The target is a CdiI immunity protein domain-containing protein from an Acetobacteraceae bacterium.

Target sequence: MSKMSLTKLRSWEKRFPELCHFLRCYLNNMIFEELDQGETTEEITILMVQNQFRTYSKKVLEQLSELIALIKKGKIDANQFLKEIWSEKLYEYNHISTLEWFEIIEKILKENVPKRKKDPLDPDDFED

Starting nanobody, numbered sequentially along its chain: EVQLVESGGGLVQAGGSLRLSCVASGIDVRYSFLAWYRQPPGNERDWVATIMPRLTKYADSVKGRFTVSRDNAKNTLYLQMNSLEPEDTATYYCWDPYYQIWGQGTLVTVSS

Folding the sequences together gives this model.
């Protein structure tokens, strides 16, 4: 692992902390097999929404929507972003662009994040 | 700097219990997507358990006997191992998929 590579990861983490975590941990080809609950981006994203803190899920959506907007404006290259956070598109989605893949994730999050119920055992989930 | 340090391994009789610790530095276990793996002598590392804030998944071989928990104040992940069997003998590692780092491991030996 090079110093240059970790420095870029750290920089993106400051801007998109929950999104980077989600992409690296949940939408990771290696981790995909161990979770044994889902095989598609849709199934994995729903797993995350159901099993992470509600506030984490909200931040992933907010950060992804911001990233998509910056990609569409030409400010960020989607493939370079993935490379710099040490992530990659799930192999099944090689037939579509990275922007299209992010838009699929955003659509799933927009459908599922607002439906999350308040969890009385989640210390960060007190506001509606 | 990101580090994981396992401890709590040792020699235990079959049917006994041990609690392993994984102390994390440079990562926040509150969001924890962390895993326990084990490497039996002369074998590959096997997945044991993965913890998320609201879901813990276990390998079938340990389900019902092992429990993962966390202490956010101490930034520590625990593996409580009950009803230990000789086949549980292994070096146990915690693993962070985000930074792709392993701890140094802690040896558990279960005697019959």
């Amino acid at each position: 692992m090079s110093k240059m590579s970790l420095t870029k990861l750290r920089s993106w983490e400051k801007r998109f902390p929950e999104l980077c975590h989600f992409l690296r941990c949940y939408l990771n080809n290696m981790i995909f097999e161990e979770l044994d609950q889902g095989e598609t981006t849709e199934e994995i994203t729903i797993l995350m929404v159901q099993n992470q803190f509600r506030t984490y899920s909200k931040k992933v959506l907010e950060q992804l929507s911001e990233l998509i907007a910056l990609i569409k404006k030409g400010k960020i290259d989607a493939n370079q972003f993935l490379k710099e956070i040490w992530s990659e598109k799930l192999y099944e989605y090689n037939h579509i662009s990275t922007l299209e893949w992010f838009e699929i994730i955003e659509k799933i999050l927009k459908e599922n994040v607002p439906k999350r119920k308040k969890d009385p055992l989640d210390p960060d989930d007190f506001e509606d | 700097e990101v580090q994981l340090v396992e401890s709590g391994g040792g020699l235990v009789q079959a049917g006994g219990s041990l609690r392993l610790s994984c102390v994390a530095s440079g990562i926040d276990v509150r969001y924890s997507f962390l895993a326990w793996y084990r490497q039996p002598p002369g074998n590959e590392r096997d997945w044991v358990a993965t913890i998320m804030p609201r879901l813990t998944k276990y390998a079938d071989s340990v389900k019902g006997r092992f429990t993962v928990s966390r202490d956010n104040a101490k930034n520590t992940l625990y593996l409580q191992m009950n009803s230990l069997e000789p086949e549980d003998t292994a070096t146990y590692y915690c693993w962070d998929p985000y930074y792709q780092i392993w701890g140094q491991g802690t040896l558990v030996t279960v005697s019959s």

All structures and outcomes here are computed rather than measured, and real binding may differ.

## Candidate 1

Could changing the binder's arginine 54 to asparagine, leucine 55 to glutamate and tyrosine 99 to lysine tighten its hold?

Prediction: No, a looser hold, so the starting design remains the incumbent. No reliable pose emerges. The replacements remove CDR2's salt bridge to target Asp119 and the CDR3 ring that lies against target Leu6, Leu9, Arg10 and Glu13. Either loss could matter.

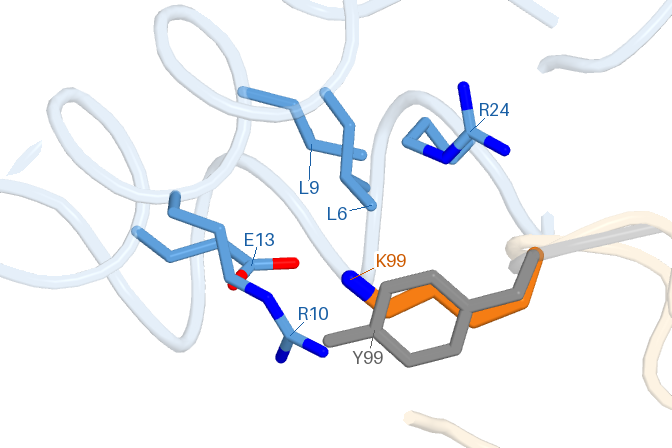
Tyrosine 99 to lysine, laid onto the earlier pose near target Leu9, Arg10 and Glu13, with the old side chain gray, the new orange and target residues blue. Throughout, dashed lines are the polar contacts of just the one model drawn; the description keeps to bonds found in a majority of the models.

## Candidate 2

After proline 53 to isoleucine and lysine 57 to serine, both in CDR2, does the binder bind more or less avidly?

Prediction: Less avidly, it seems. In the incumbent, Pro53 rests against target Gln52 and Phe53, while Lys57 hydrogen-bonds to the backbone of target Leu35. Losing proline's rigidity or lysine's reach might be responsible, but the candidate's placement is too uncertain to say.

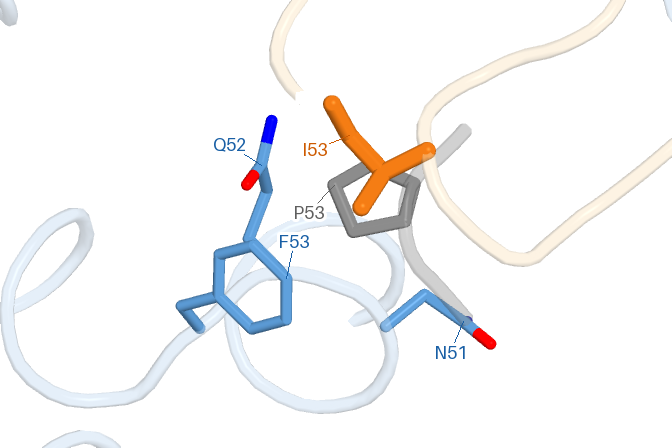
Proline 53 to isoleucine, beside target Asn51, Gln52 and Phe53.

## Candidate 3

Does changing the binder's phenylalanine 33 to glutamine and tyrosine 99 to tryptophan hurt binding?

Prediction: Yes, it hurts, and no dependable complex forms. Phe33 in CDR1 covers target Cys25, Tyr26, Ile31 and Leu35, a hydrophobic patch that probably suits a polar amide poorly. Tryptophan also lacks the hydroxyl of Tyr99, a residue that hydrogen-bonds to target Arg10 and Glu13.

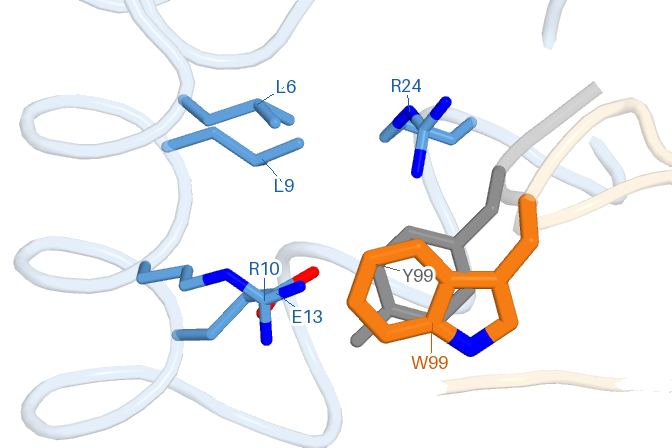
Tyrosine 99 to tryptophan, near target Leu6, Leu9, Arg10 and Glu13.

## Candidate 4

Is changing the binder's phenylalanine 33 to leucine and methionine 52 to lysine harmful or helpful?

Prediction: Very harmful, apparently. Both original residues touch target Tyr26. Leucine preserves the nonpolar character, whereas lysine brings a charge that may be costly to bury. With no trustworthy pose, that remains an inference.

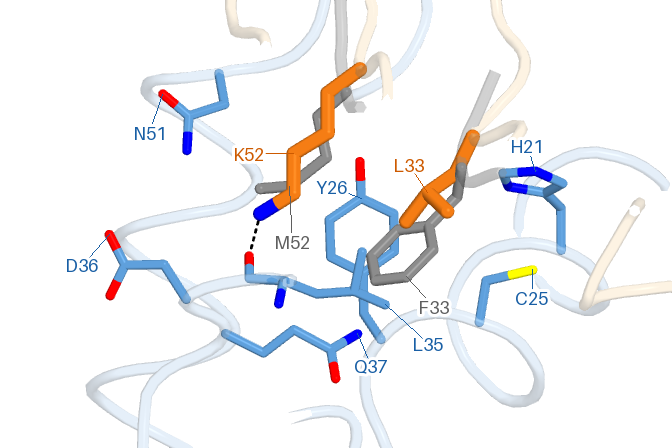
Phenylalanine 33 to leucine and methionine 52 to lysine, around target Cys25, Tyr26 and Leu35.

## Candidate 5

Is it true that changing only methionine 52 to isoleucine makes the binder bind more poorly than the incumbent?

Prediction: No, it binds more strongly and becomes the incumbent. Ile52 keeps the contact with target Tyr26 and adds target Asn51. A stiffer, branched side chain plausibly fits this space better. The gain comes despite two lost hydrogen bonds, from binder Tyr31 to target Glu18 and from binder Tyr99 to target Arg10.

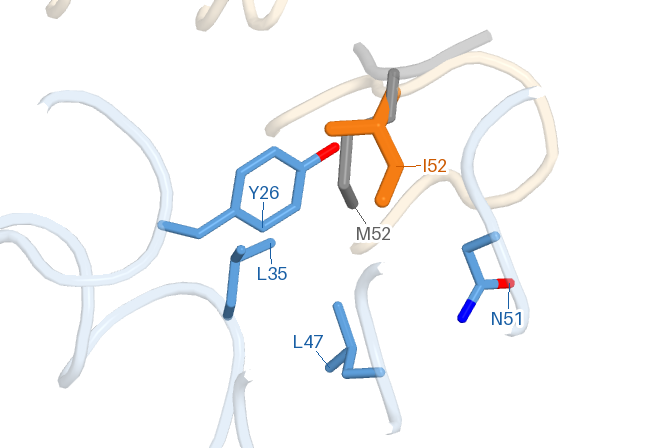
Methionine 52 to isoleucine, by target Tyr26 and Asn51.

## Candidate 6

Could proline 53 to serine, arginine 54 to glutamate and tyrosine 98 to tryptophan give the binder a tighter hold?

Prediction: No, a much looser hold, with no credible docking. Glutamate would put a negative charge where Arg54 pairs with target Asp119. Tryptophan may also crowd the CDR3 site where Tyr98 meets target Glu13, His21, Arg24 and Cys25. Their effects cannot be separated from the loss of proline.

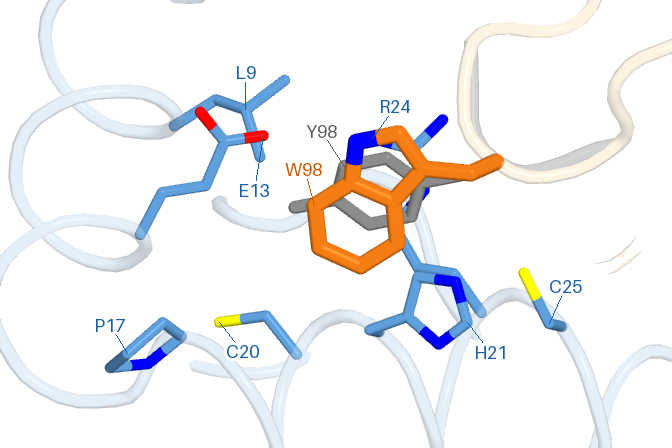
Tyrosine 98 to tryptophan, laid onto the earlier pose near target Glu13, His21, Arg24 and Cys25.

## Candidate 7

After tyrosine 31 to asparagine, phenylalanine 33 to leucine and isoleucine 52 to tryptophan, does the binder bind more or less avidly?

Prediction: Less avidly, it seems. In CDR1, Asn31 still touches target Phe53 but loses hydrogen bonds to target Gln52 and Asp124. Leu33 retains target Cys25 and Tyr26 but no longer reaches target Ile31 or Leu35. Trp52 picks up target Leu35 at the expense of Asn51, which appears insufficient compensation.

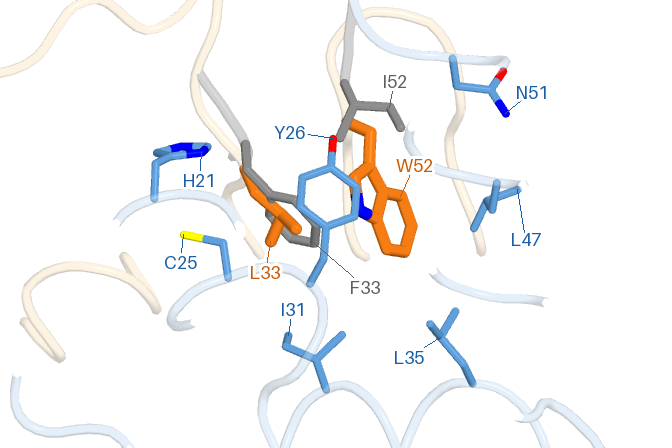
Phenylalanine 33 to leucine and isoleucine 52 to tryptophan, near target Tyr26, Ile31, Leu35 and Asn51.

## Candidate 8

Does changing the binder's phenylalanine 33 to serine, arginine 54 to asparagine and lysine 57 to serine hurt binding?

Prediction: Yes, badly. The complex cannot be modelled with confidence. All three side chains shrink, probably exposing the target's hydrophobic patch around Tyr26 and Leu35 while leaving target Asp119 without its charged partner.

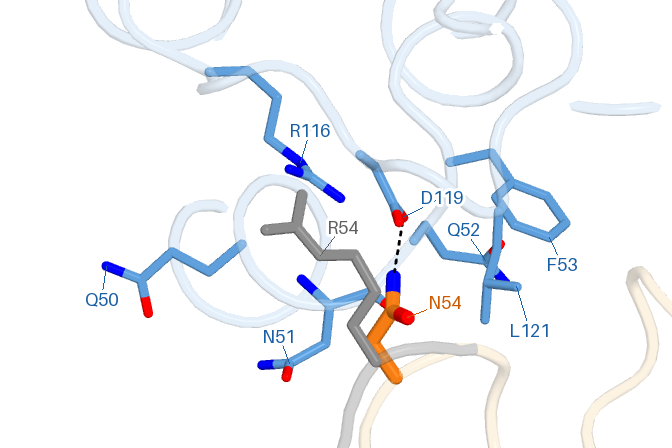
Arginine 54 to asparagine, near target Asn51, Arg116 and Asp119.

## Candidate 9

Is changing the binder's arginine 54 to asparagine and leucine 55 to phenylalanine harmful or helpful?

Prediction: Harmful, apparently. Asn54 keeps the backbone pairing with target Asn51, adds another hydrogen bond to it and removes a positive charge near target Arg116. However, the salt bridge to target Asp119 disappears, and Phe55 loses leucine's contact with target Leu47. These losses seem to outweigh the gains.

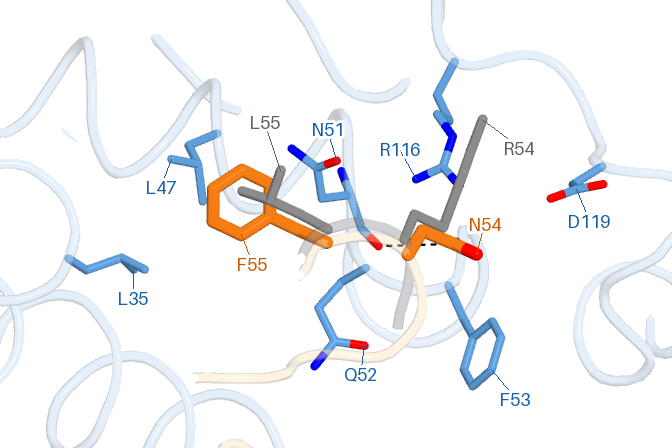
Arginine 54 to asparagine and leucine 55 to phenylalanine, near target Leu47, Asn51 and Asp119.

## Candidate 10

Is it true that phenylalanine 33 to serine with isoleucine 52 to phenylalanine makes the binder bind more poorly than the incumbent?

Prediction: Yes, far more poorly, and its position on the target is unresolved. Both original residues contact target Tyr26. A ring at binder position 52 may fit badly, or may simply fail to replace the nonpolar surface lost at 33.

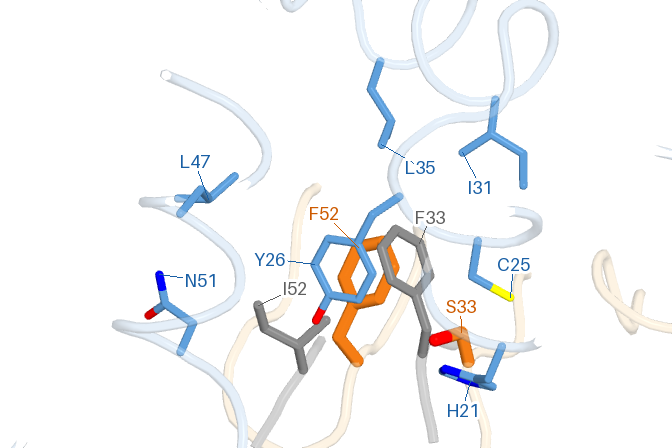
Phenylalanine 33 to serine and isoleucine 52 to phenylalanine, around target Cys25, Tyr26 and Leu35.

## Candidate 11

Could leucine 55 to isoleucine alone give the binder a tighter hold?

Prediction: No, a looser hold. Ile55 keeps target Asn51 but loses target Leu47, while neighboring Arg54 now touches target Gln52 and the like-charged Arg116. The two isomers are equally large, so shape is the likely cause: isoleucine branches closer to the backbone.

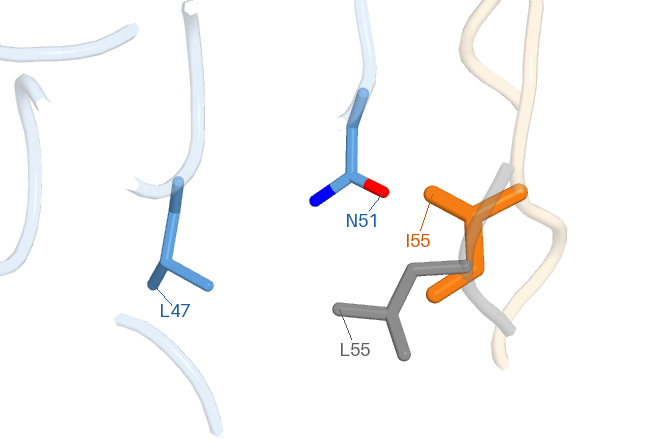
Leucine 55 to isoleucine, beside target Leu47 and Asn51.

## Candidate 12

After phenylalanine 33 to methionine and lysine 57 to phenylalanine, does the binder bind more or less avidly?

Prediction: More avidly, it seems, and both replacements join Ile52 in the incumbent. Flexible Met33 keeps target Cys25, Tyr26 and Ile31, trading Leu35 for Phe32. Phe57 covers target Leu35 and also reaches Leu47. An aromatic ring plausibly suits these leucines better than lysine does, though neither replacement is tested alone.

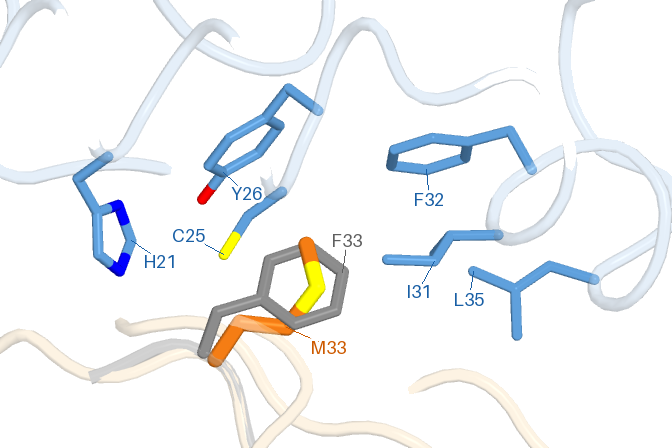
Phenylalanine 33 to methionine, among target Cys25, Tyr26, Ile31 and Phe32.

## Candidate 13

Does changing the binder's tyrosine 31 to isoleucine, serine 32 to threonine and methionine 33 to proline hurt binding?

Prediction: No, it helps, and all three CDR1 replacements carry forward. Binder Ile31 gives up a hydrogen bond to target Asp122, keeps Gln52 and Phe53, and adds His21. Thr32 hydrogen-bonds to that histidine, where serine had no lasting contact.

Pro33 retains target Cys25, Tyr26 and Phe32 and may stiffen the loop. It loses target Ile31, which binder Ala35 and Thr50 now touch, while Arg54 gains a salt bridge to target Asp122. The credit belongs to the set.

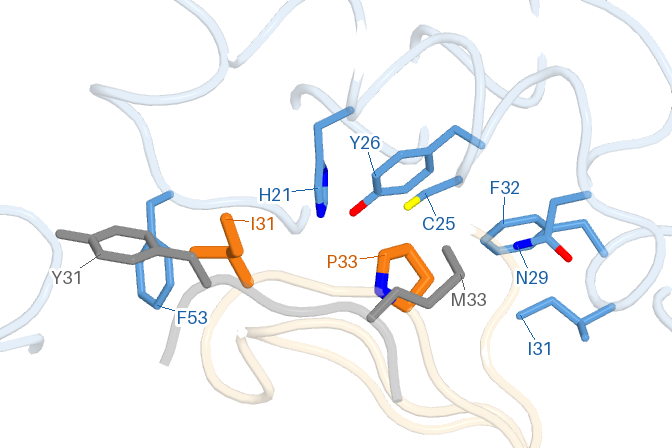
Tyrosine 31 to isoleucine and methionine 33 to proline, near target His21, Cys25, Tyr26 and Phe53.

## Candidate 14

Is changing the binder's proline 53 to tyrosine and arginine 54 to tyrosine harmful or helpful?

Prediction: Very harmful, apparently. Tyr53 hydrogen-bonds to target Asp119, but Tyr54 touches only target Leu121. The backbone pairing with target Asn51 and the salt bridges to Asp119 and Asp122 all vanish. Two bulky rings probably disrupt the way CDR2 sits.

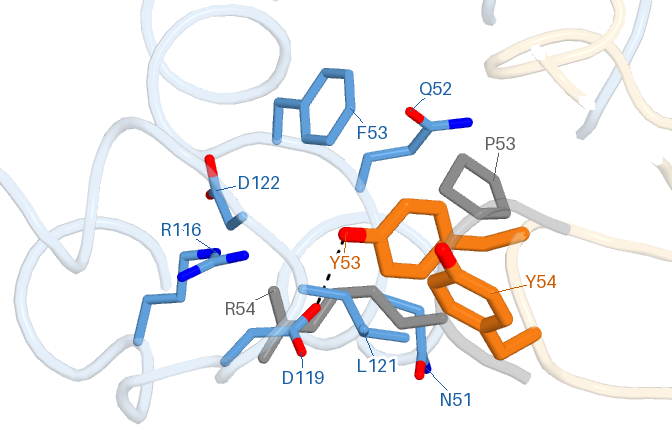
Proline 53 to tyrosine and arginine 54 to tyrosine, near target Asn51, Asp119, Leu121 and Asp122.

## Candidate 15

Is it true that proline 53 to threonine with tyrosine 98 to aspartate makes the binder bind more poorly than the incumbent?

Prediction: Yes, much more poorly. Asp98 gains a salt bridge to target Arg24 but loses Glu13 and His21. Thr53 shifts from target Phe53 to Asn51, and binder Ile52 loses Asn51. Aspartate's short reach or the missing proline could be responsible, and the new salt bridge does not rescue the pair.

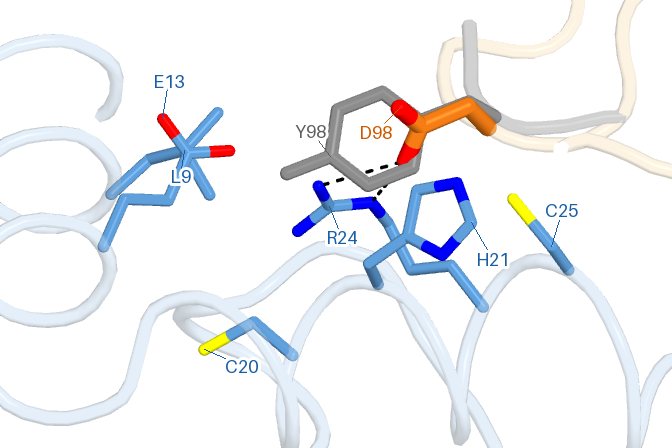
Tyrosine 98 to aspartate, near target Glu13, His21, Arg24 and Cys25.

## Candidate 16

Could proline 97 to phenylalanine and tyrosine 98 to glutamate give the binder a tighter hold?

Prediction: Yes, a tighter hold, and both CDR3 replacements are kept. Phe97 retains target Cys25 and exchanges Asn29 for the hydrophobic Met30 and Ile31. Glu98 preserves contact with target His21 and Cys25 and the backbone hydrogen bond to Arg24. It also swaps a hydrogen bond to target Glu13 for a nearby like charge, so the ring's packing may be paying for the glutamate, although this pair cannot prove it.

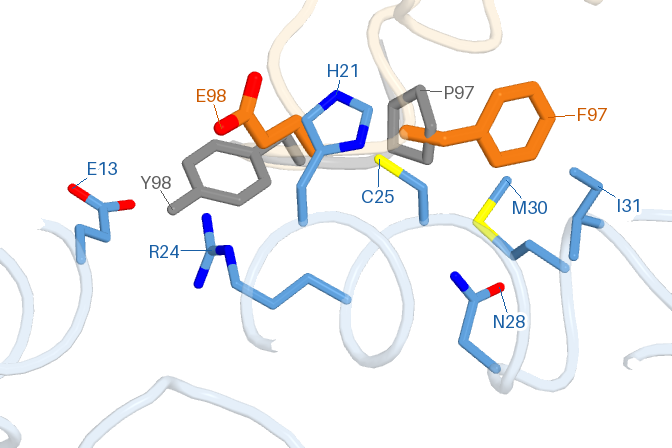
Proline 97 to phenylalanine and tyrosine 98 to glutamate, near target Glu13, Arg24, Met30 and Ile31.

## What this target wants

Candidate 16 is the best design overall, with a confidently modelled interface and far better predicted binding than the start. It carries Ile31, Thr32, Pro33, Ile52, Phe57, Phe97 and Glu98.

Final sequence: EVQLVESGGGLVQAGGSLRLSCVASGIDVRITPLAWYRQPPGNERDWVATIIPRLTFYADSVKGRFTVSRDNAKNTLYLQMNSLEPEDTATYYCWDFEYQIWGQGTLVTVSS

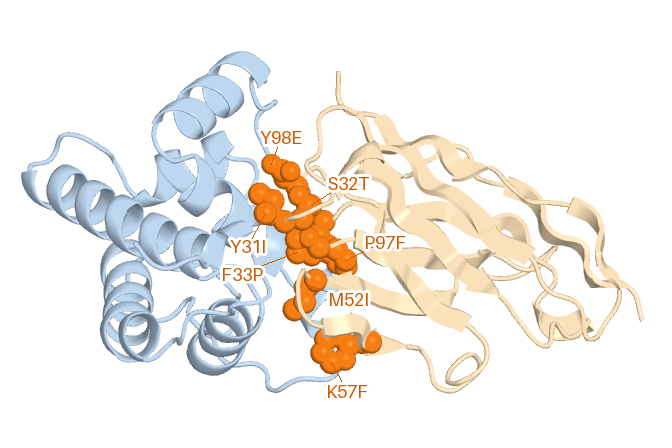
The final complex, with the target pale blue, the binder pale orange and side chains that differ from the start as orange spheres.

The predictions favor nonpolar cover for target Cys25, Tyr26, Met30, Ile31 and Leu35, supplied by binder Pro33, Phe57, Trp95 and Phe97. Size alone is a poor guide at position 33, since methionine and proline appear in improved candidates and leucine does not. Beside target His21, the favored binder pair is nonpolar Ile31 and hydrogen-bonding Thr32.

In CDR2, the single replacements favor isoleucine over methionine at 52 and leucine over isoleucine at 55, both against target Asn51. The predictions also favor keeping binder Pro53 against target Phe53, Arg54 paired with target Asp119, and Tyr99 hydrogen-bonded to target Arg10 and Glu13. Binder position 98 tolerates tyrosine or glutamate, both reaching target His21.

With less certainty, because these replacements come only in combinations, the predictions favor avoiding polar side chains at binder position 33, lysine or aromatic rings at 52, serine at 57, and any replacement that sacrifices the Arg54 salt bridge or its backbone pairing with target Asn51.